Reading a nanobody interface on a DUF952 domain-containing protein, one replacement at a time

The surface that the binder covers is a mixed patch on a small bacterial protein, a DUF952 domain-containing protein from Bacteroidota. One side is a short helix that starts with a proline and ends with a valine between two glutamates. Beside it lies a loop with a histidine and two neighboring cysteines, and beyond that a second helix carries an arginine and a tyrosine and runs into a loop with a phenylalanine and a lysine. The patch is partly greasy and partly charged, so both shape and polarity matter.

The binder is a nanobody, a single antibody domain that reaches its target mostly through three loops, CDR1, CDR2 and CDR3. Every structure and every outcome here comes from computation; nothing has been measured in a laboratory. Residues are numbered sequentially along each chain shown.

Target sequence: MIYHLISEAAWNKQIHERVLKVPSLEVEGFIHCCTQQQIEGVLSRYFKGQTDLLVLAIDEHKLEAELRLEKSTNDELFPHVYGAINKGAILSVNRVGKQN
Starting binder sequence: QVQLVESGGGSVQAGGSLRLSCAASGSISSISVVGWFRQAPGKEREGVAALGVKRGSAYYADSVKGRFTVSLDNAKNTVYLQMNSLKPEDTALYYCAAIRAGWFYYGSPNSFQYWGQGTQVTVSA

Predicted starting complex, target first:
Amino acid sequence: MIYHLISEAAWNKQIHERVLKVPSLEVEGFIHCCTQQQIEGVLSRYFKGQTDLLVLAIDEHKLEAELRLEKSTNDELFPHVYGAINKGAILSVNRVGKQN
Amino acid sequence: QVQLVESGGGSVQAGGSLRLSCAASGSISSISVVGWFRQAPGKEREGVAALGVKRGSAYYADSVKGRFTVSLDNAKNTVYLQMNSLKPEDTALYYCAAIRAGWFYYGSPNSFQYWGQGTQVTVSA
Repeated sequence: MIYHLISEAAWNKQIHERVLKVPSLEVEGFIHCCTQQQIEGVLSRYFKGQTDLLVLAIDEHKLEAELRLEKSTNDELFPHVYGAINKGAILSVNRVGKQN
Repeated sequence: QVQLVESGGGSVQAGGSLRLSCAASGSISSISVVGWFRQAPGKEREGVAALGVKRGSAYYADSVKGRFTVSLDNAKNTVYLQMNSLKPEDTALYYCAAIRAGWFYYGSPNSFQYWGQGTQVTVSA
């Protein structure tokens, strides 16, 4: 199970699309994801104070795109999805509360 | 440390063009993404464009797509924002920003670690 954090606005713009695309796919060639243990670190580093966030739970076994574990922040391995995320791989969408 | 210095701001009439420059210096070899943000009075800072340094690929906000172009001159360590067909709603303070490594979320200034001082763009009707 891997996770992706996205604003509610960005998710709603694509609610009817077969796949999810985010700017990093165009700019870096992949979509940033994290493990469950990494979620809190990602929230505190990149999303502090943001109130409209969703957590997408993704089954990596259902991904159509290639998944790689690559070094990123703090020399930790992070899951990177090299392509758009098919909606069939997204198991759940949950709102993240604004907590400091 | 990375330093970013914007230039090229000014005043122009609607339909005109400006080119902004972002000169980077310091420990720049690990910079992965350079972005342009803007902030109009009374509004939140918003993402305008981003350029992946390795790929040379760019992303644009819908409001500027087709009018703005971002590019990189590696020899000068400078990123440009070419702004064409300018509109009064493009009036804002424009910032250059950079990220070394980390999570890239569209339009989020929190993803960017280094910031310039900003350069003013004013578009009159």

In the starting model, the binder's V33 in CDR1 rests against the target's V27 and E28. From CDR2, R55 lies on the target's E28 and G29, and Y59 on P23. CDR3 does the rest. Its W103 is surrounded by the target's H4, L5, H32, C33, C34, V42, Y46 and F47, while its F104 and Y106 sit by P23, its Y105 reaches S7 and F47, and its N110 meets Y46. Each mutant below is compared with the parent sequence, meaning the best design so far.

Q: The binder's V33, in CDR1, makes greasy contact with the target's V27 and also touches E28. How does the mutant V33H compare with the parent sequence?

A: It is inferior by the score, so V33 stays. The model gives no settled placement for H33, so its new contacts can't be read. Histidine is larger and more polar than valine, which may suit the space beside V27 poorly.

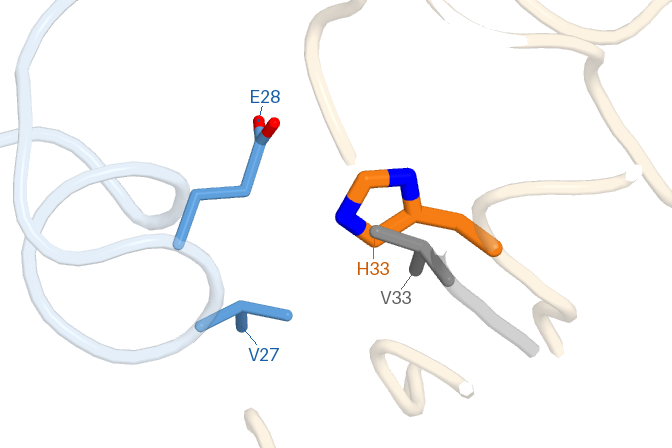
Close-up of V33H, with the old side chain in gray, the new one in orange and the target's V27 and E28 in blue. Only one of the repeated predictions is pictured each time, with dashes for its possible hydrogen bonds; the text follows the consensus of the predictions, so the two can differ.

Q: Two CDR3 replacements now come together, G102R and Y105S. The binder's G102 lies near the target's H32, Y46, S72 and T73 with only slight contact, while Y105 hydrogen-bonds to S7 and packs against S7 and F47. What does the pair do?

A: The double mutant is less likely to bind, by the model, and the parent sequence is kept. Neither new side chain has a reliable position. One replacement adds a long charged group and the other removes an aromatic ring, and this mutant can't say which matters.

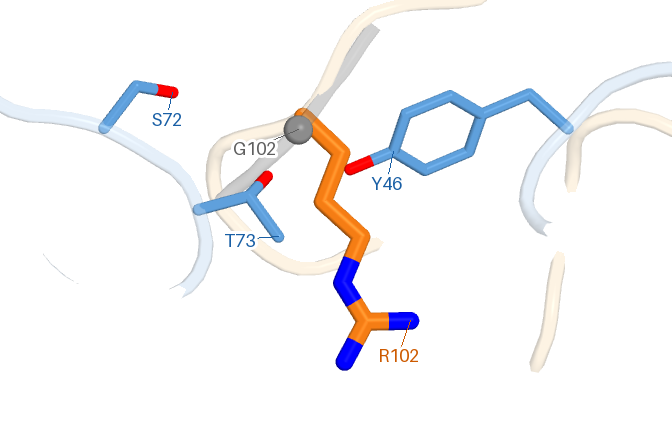
Close-up of G102R, with the target's Y46, S72 and T73.

Q: The binder's G52 sits in CDR2 and only grazes the target's V27. What happens with G52T, which puts a small branched side chain where there was none?

A: The replacement is predicted to weaken binding, and G52 remains. The contacts of T52 are not modelled with confidence. Added bulk close to the target is a possible cause.

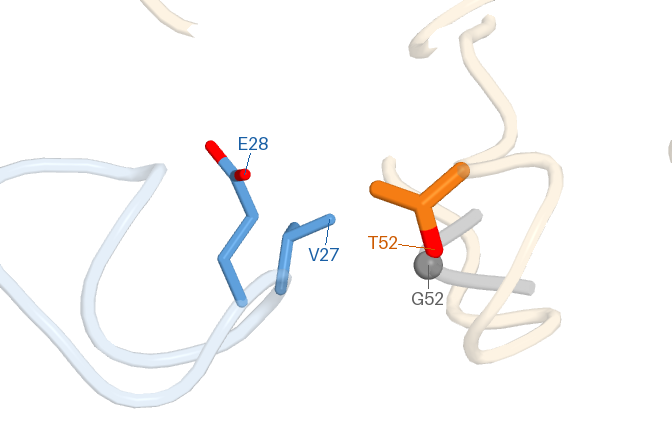
Close-up of G52T, with the target's V27 and E28.

Q: The same glycine, with the same slight touch on the target's V27, can also be given a polar amide. How does G52N fare?

A: This mutant underperforms in silico too, and the parent sequence is unchanged. Again the model offers no dependable view of the new side chain. Threonine and asparagine differ in chemistry but both add size, so the simplest inference is that this spot has little room.

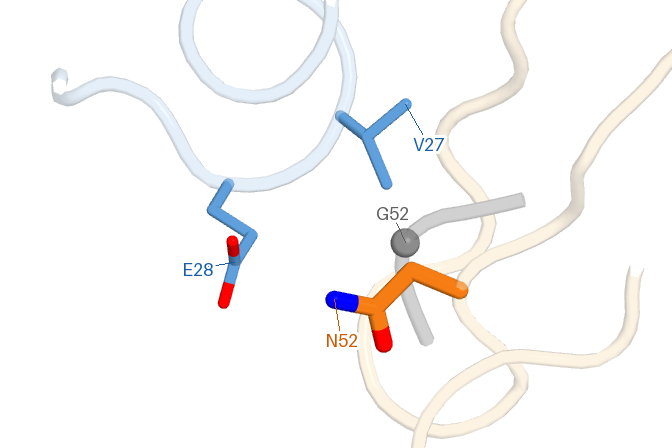
Close-up of G52N, with the target's V27 and E28.

Q: Back in CDR1, V33 still leans on the target's V27 and E28. V33T keeps a similar size but swaps a methyl group for a hydroxyl. Does that matter?

A: By the score, the mutant is level with the parent sequence, and V33 is retained. T33 makes only light contact with V27 and E28, while the binder's F104 now also packs on E28. That added contact may offset the weaker one.

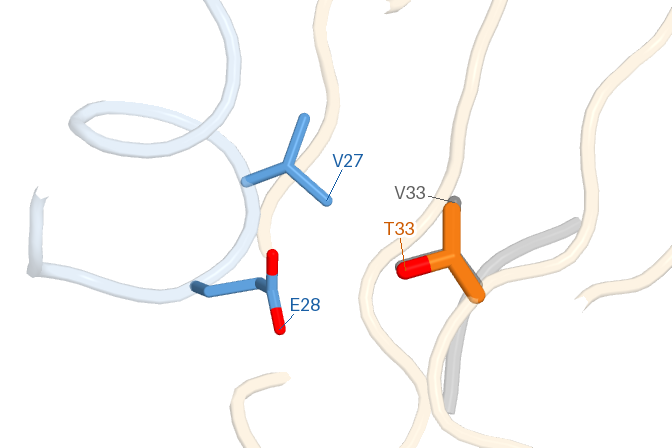
Close-up of V33T, with the target's V27 and E28.

Q: Two more CDR3 replacements are made together, A101G and Q113D. The binder's A101 lightly touches the target's Y46 and T73, and Q113, near the end of the loop, has no steady contact with the target. Where does this mutant land?

A: It outperforms the parent sequence in silico, and both replacements are carried forward. The backbone of G101 now hydrogen-bonds to the target's S72, and the backbone of F104 to H32. D113 still has no steady partner. Glycine's lack of a side chain may let the loop come closer, but the two changes were not tested apart, so the credit stays shared.

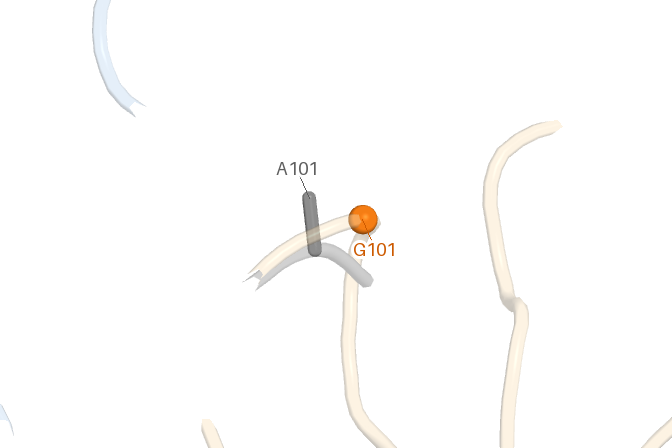
Close-up of A101G, where no target residue is close enough to be drawn.

Q: The binder's Y106, in CDR3, packs on the target's P23. Y106F keeps the ring and removes the hydroxyl. What is the effect?

A: The mutant is predicted to bind more tightly, and F106 joins the parent sequence. Its contact is the same one, with P23. The tyrosine's hydroxyl had no recorded polar partner on the target, so a less polar ring may simply suit the proline better.

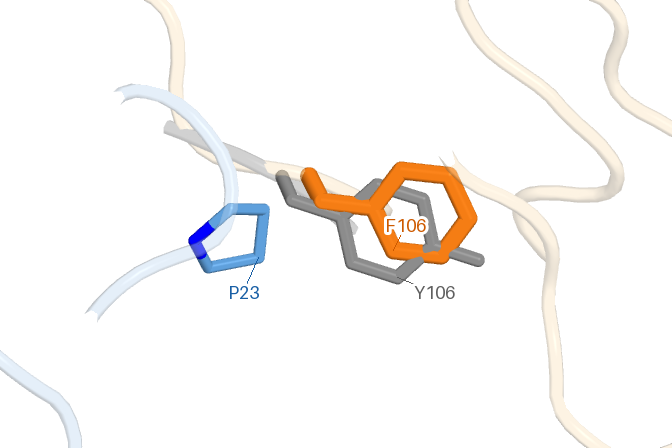
Close-up of Y106F, with the target's P23.

Q: Toward the end of CDR3, the binder's N110 packs on the target's Y46, and its side chain hydrogen-bonds to the backbone of K48. N110L gives up that polar group for a greasy one. Does the trade pay?

A: Neither a gain nor a loss is predicted, so N110 stays. L110 packs on both Y46 and K48. The extra packing probably makes up for the missing hydrogen bond.

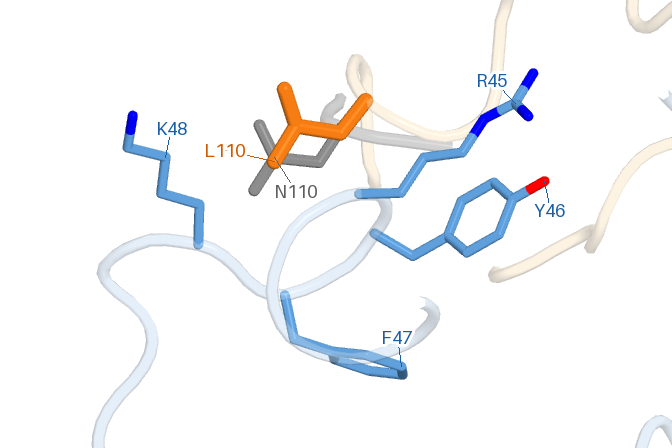
Close-up of N110L, with the target's R45, Y46, F47 and K48.

Q: The binder's F104, in CDR3, lies across the target's P23, S24, V27 and E28, and its backbone hydrogen-bonds to H32. F104L keeps the side chain greasy but loses the aromatic ring. How does it compare?

A: It is far inferior by the score, and F104 is kept. L104 holds on to S24, V27 and the backbone bond to H32, but loses P23 and E28. Elsewhere, the binder's W103 gains contact with C34, and Y105 loses its hydrogen bonds to S7. Leucine is smaller than phenylalanine and probably covers too little of this helix.

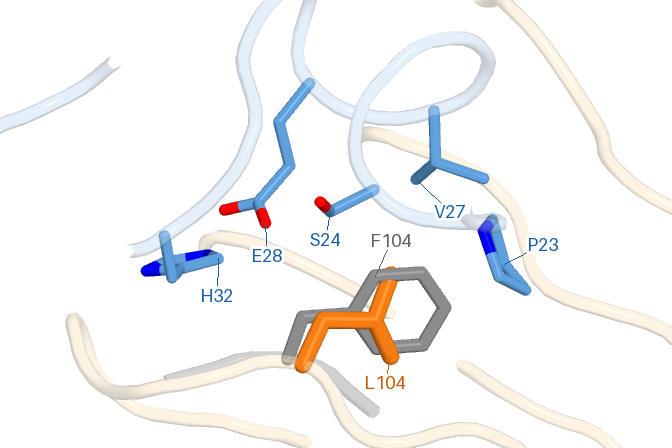
Close-up of F104L, with the target's P23, S24, V27, E28 and H32.

Q: N110 still packs on the target's Y46 and hydrogen-bonds through its side chain to the backbone of K48. N110M tries a longer, more flexible greasy side chain. What changes?

A: The mutant neither strengthens nor weakens the predicted binding, and the parent sequence stands. M110 packs on Y46 and K48, much as leucine does. Here too, packing seems to stand in for the lost hydrogen bond.

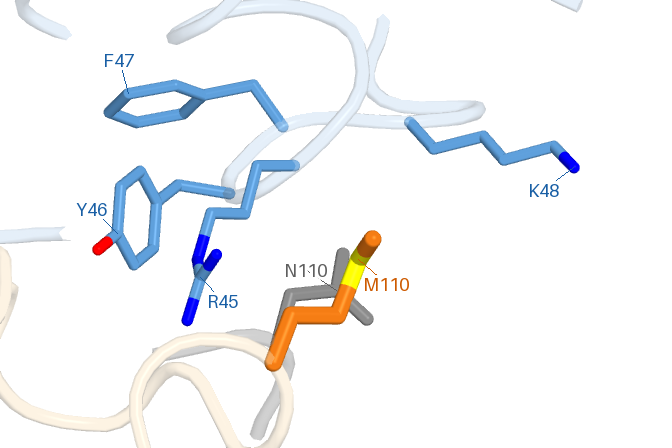
Close-up of N110M, with the target's R45, Y46, F47 and K48.

Q: G101R and F104M arrive together in CDR3. The backbone of the binder's G101 hydrogen-bonds to the target's S72, while F104 covers P23, S24, V27 and E28 and bonds through its backbone to H32. What does this pair do?

A: The double mutant is predicted to bind more weakly, and neither replacement is adopted. M104 keeps all of F104's contacts. R101 loses the bond to S72 and lies only loosely near Y46, K71, S72 and T73; W103 gains C34, and Y105 loses its hydrogen bonds to S7. Placing a positive arginine near the positively charged K71 may be unfavorable, though the share owed to each replacement is unknown.

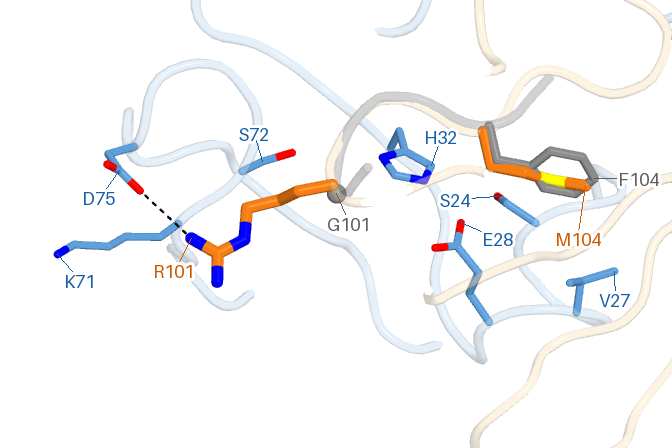
Close-up of G101R and F104M, with the target's S24, V27, E28, H32, K71, S72 and D75.

Q: S108N and N110L are now combined. The binder's S108, in CDR3, only skims the target's Y46 and Q50, while N110 packs on Y46 and hydrogen-bonds through its side chain to the backbone of K48. How does the double mutant score?

A: It is superior by the score, and both replacements enter the parent sequence. The side chain of N108 hydrogen-bonds to the backbone of Y46, L110 packs on Y46, and W103 picks up C34. N110L alone made no difference in this same parent, so the gain seems to need S108N, either by itself or in partnership with L110. Asparagine's longer polar side chain may explain the new bond.

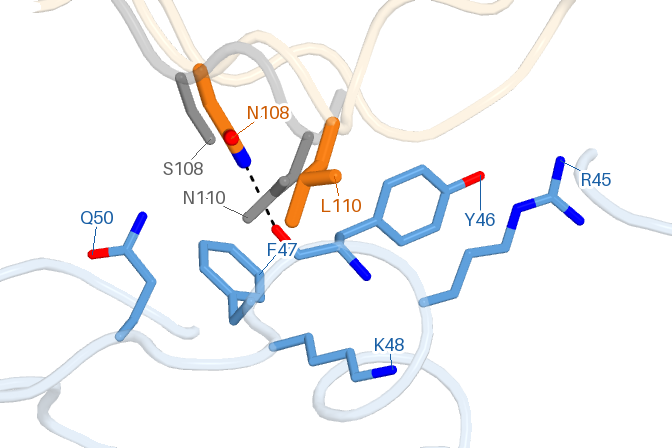
Close-up of S108N and N110L, with the target's R45, Y46, F47, K48 and Q50.

Q: V33 in CDR1 continues to pack on the target's V27 and E28. V33I adds one more carbon of greasy side chain. Is that useful?

A: The mutant is less likely to bind, by the model, so valine remains. I33 touches the same two residues, V27 and E28. The contacts don't explain the drop.

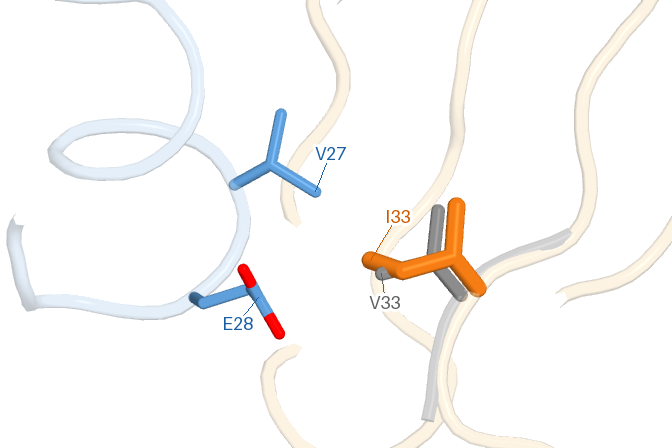
Close-up of V33I, with the target's V27 and E28.

Q: With V33 still on the target's V27 and E28, V33N offers a polar amide beside a negatively charged residue. What does the model make of it?

A: V33N is predicted to weaken binding by a large margin, and V33 stays. N33 does form a hydrogen bond to E28 and packs on it, but contact with V27 is gone, and the binder's W103 loses F47. A strongly polar amide is probably a poor match for the greasy V27, and the new bond doesn't make up for it.

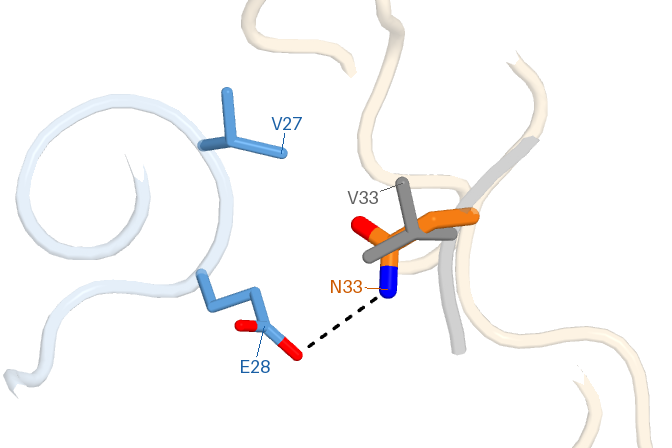
Close-up of V33N, with the target's V27 and E28.

Q: The binder's Y105, in CDR3, packs on the target's F47 and hydrogen-bonds through its side chain to S7, including S7's backbone. Y105V removes both the ring and the hydroxyl. Where does that leave the design?

A: The mutant is more likely to bind, by the model, and V105 is carried forward. The bonds to S7 disappear, while packing on F47 remains. A compact greasy side chain may suit F47 well enough that the polar reach to S7 isn't needed.

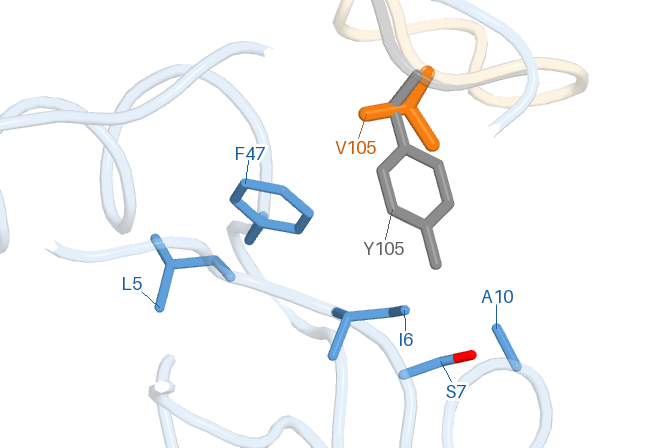
Close-up of Y105V, with the target's L5, I6, S7, A10 and F47.

Q: F104 still covers the target's P23, S24, V27 and E28, with its backbone bonded to H32. F104H keeps an aromatic ring but makes it smaller and more polar. How does it do?

A: It underperforms the parent sequence in silico, and F104 is retained. H104 packs only on V27, though the backbone bond to H32 survives, and W103 loses F47. The smaller, more polar ring likely gives up too much greasy contact.

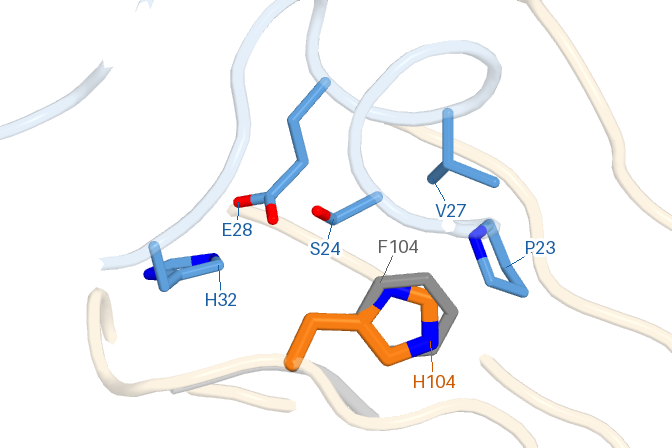
Close-up of F104H, with the target's P23, S24, V27, E28 and H32.

Q: Y59T in CDR2 and V105P in CDR3 are made together. The binder's Y59 packs on the target's P23, and V105 packs on F47. What follows?

A: This double mutant is much inferior by the score, and the parent sequence keeps Y59 and V105. T59 packs on V27 instead of P23, while P105 still meets F47. W103 gains H4 and L5, and the backbone of G102 bonds to H32, but the backbone bonds from G101 to S72 and from W103 to Y46 are lost, as is F104's contact with E28. Those losses may outweigh the gains, but the harm can't be assigned to either replacement.

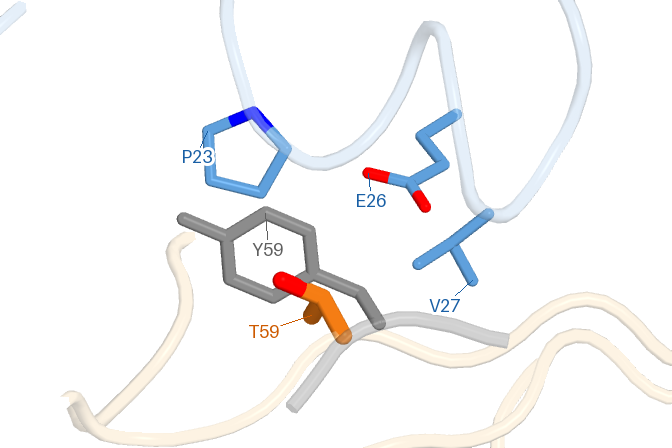
Close-up of Y59T, with the target's P23, E26 and V27.

The best design overall is therefore the parent sequence that includes Y105V. It differs from the start by A101G, Y105V, Y106F, S108N, N110L and Q113D, and it is predicted to be far superior to the starting design.

Best binder sequence: QVQLVESGGGSVQAGGSLRLSCAASGSISSISVVGWFRQAPGKEREGVAALGVKRGSAYYADSVKGRFTVSLDNAKNTVYLQMNSLKPEDTALYYCAAIRGGWFVFGNPLSFDYWGQGTQVTVSA

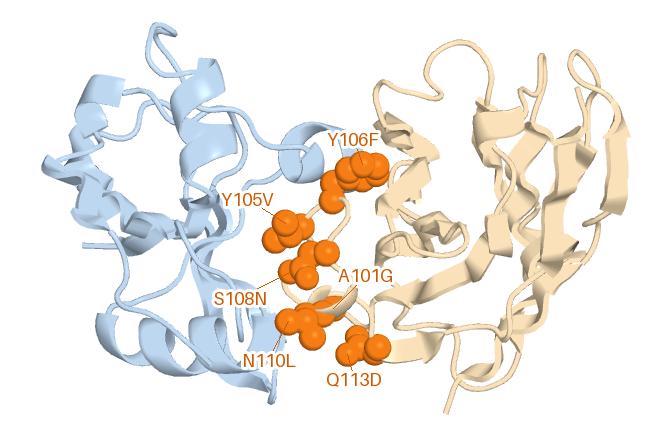
The whole final complex, with the target in pale blue, the binder in pale orange and the side chains that differ from the start as orange spheres.

What does this target want from a binder? The predictions favor a greasy, close-fitting CDR3. At 104 they favor phenylalanine, which covers P23, S24, V27 and E28: leucine and histidine both score worse, and methionine was tried only alongside G101R. Phenylalanine at 106 suits P23 better than tyrosine, and valine at 105 suits F47 better than tyrosine. W103 fills the pocket lined by H32, C33, C34, V42, Y46 and F47, but it was never replaced, so its importance is inferred from contacts alone.

At 33, valine is the safe choice. Threonine is equal, while histidine, isoleucine and asparagine all fall short. Position 52 favors glycine over both side chains tried. Position 101 appears to favor glycine too, though each test there came with a second replacement. Y59 rests on P23 and is best left alone, with the same caution.

Polar groups seem to help where they find a partner without costing greasy contact. N108 bonds to the backbone of Y46 beside a greasy L110, and D113 forms a salt bridge with R45 in the final model, although it showed no steady contact when first introduced. The predictions advise against trading the contact with V27 for a hydrogen bond to E28, shrinking F104, or adding bulk at G52.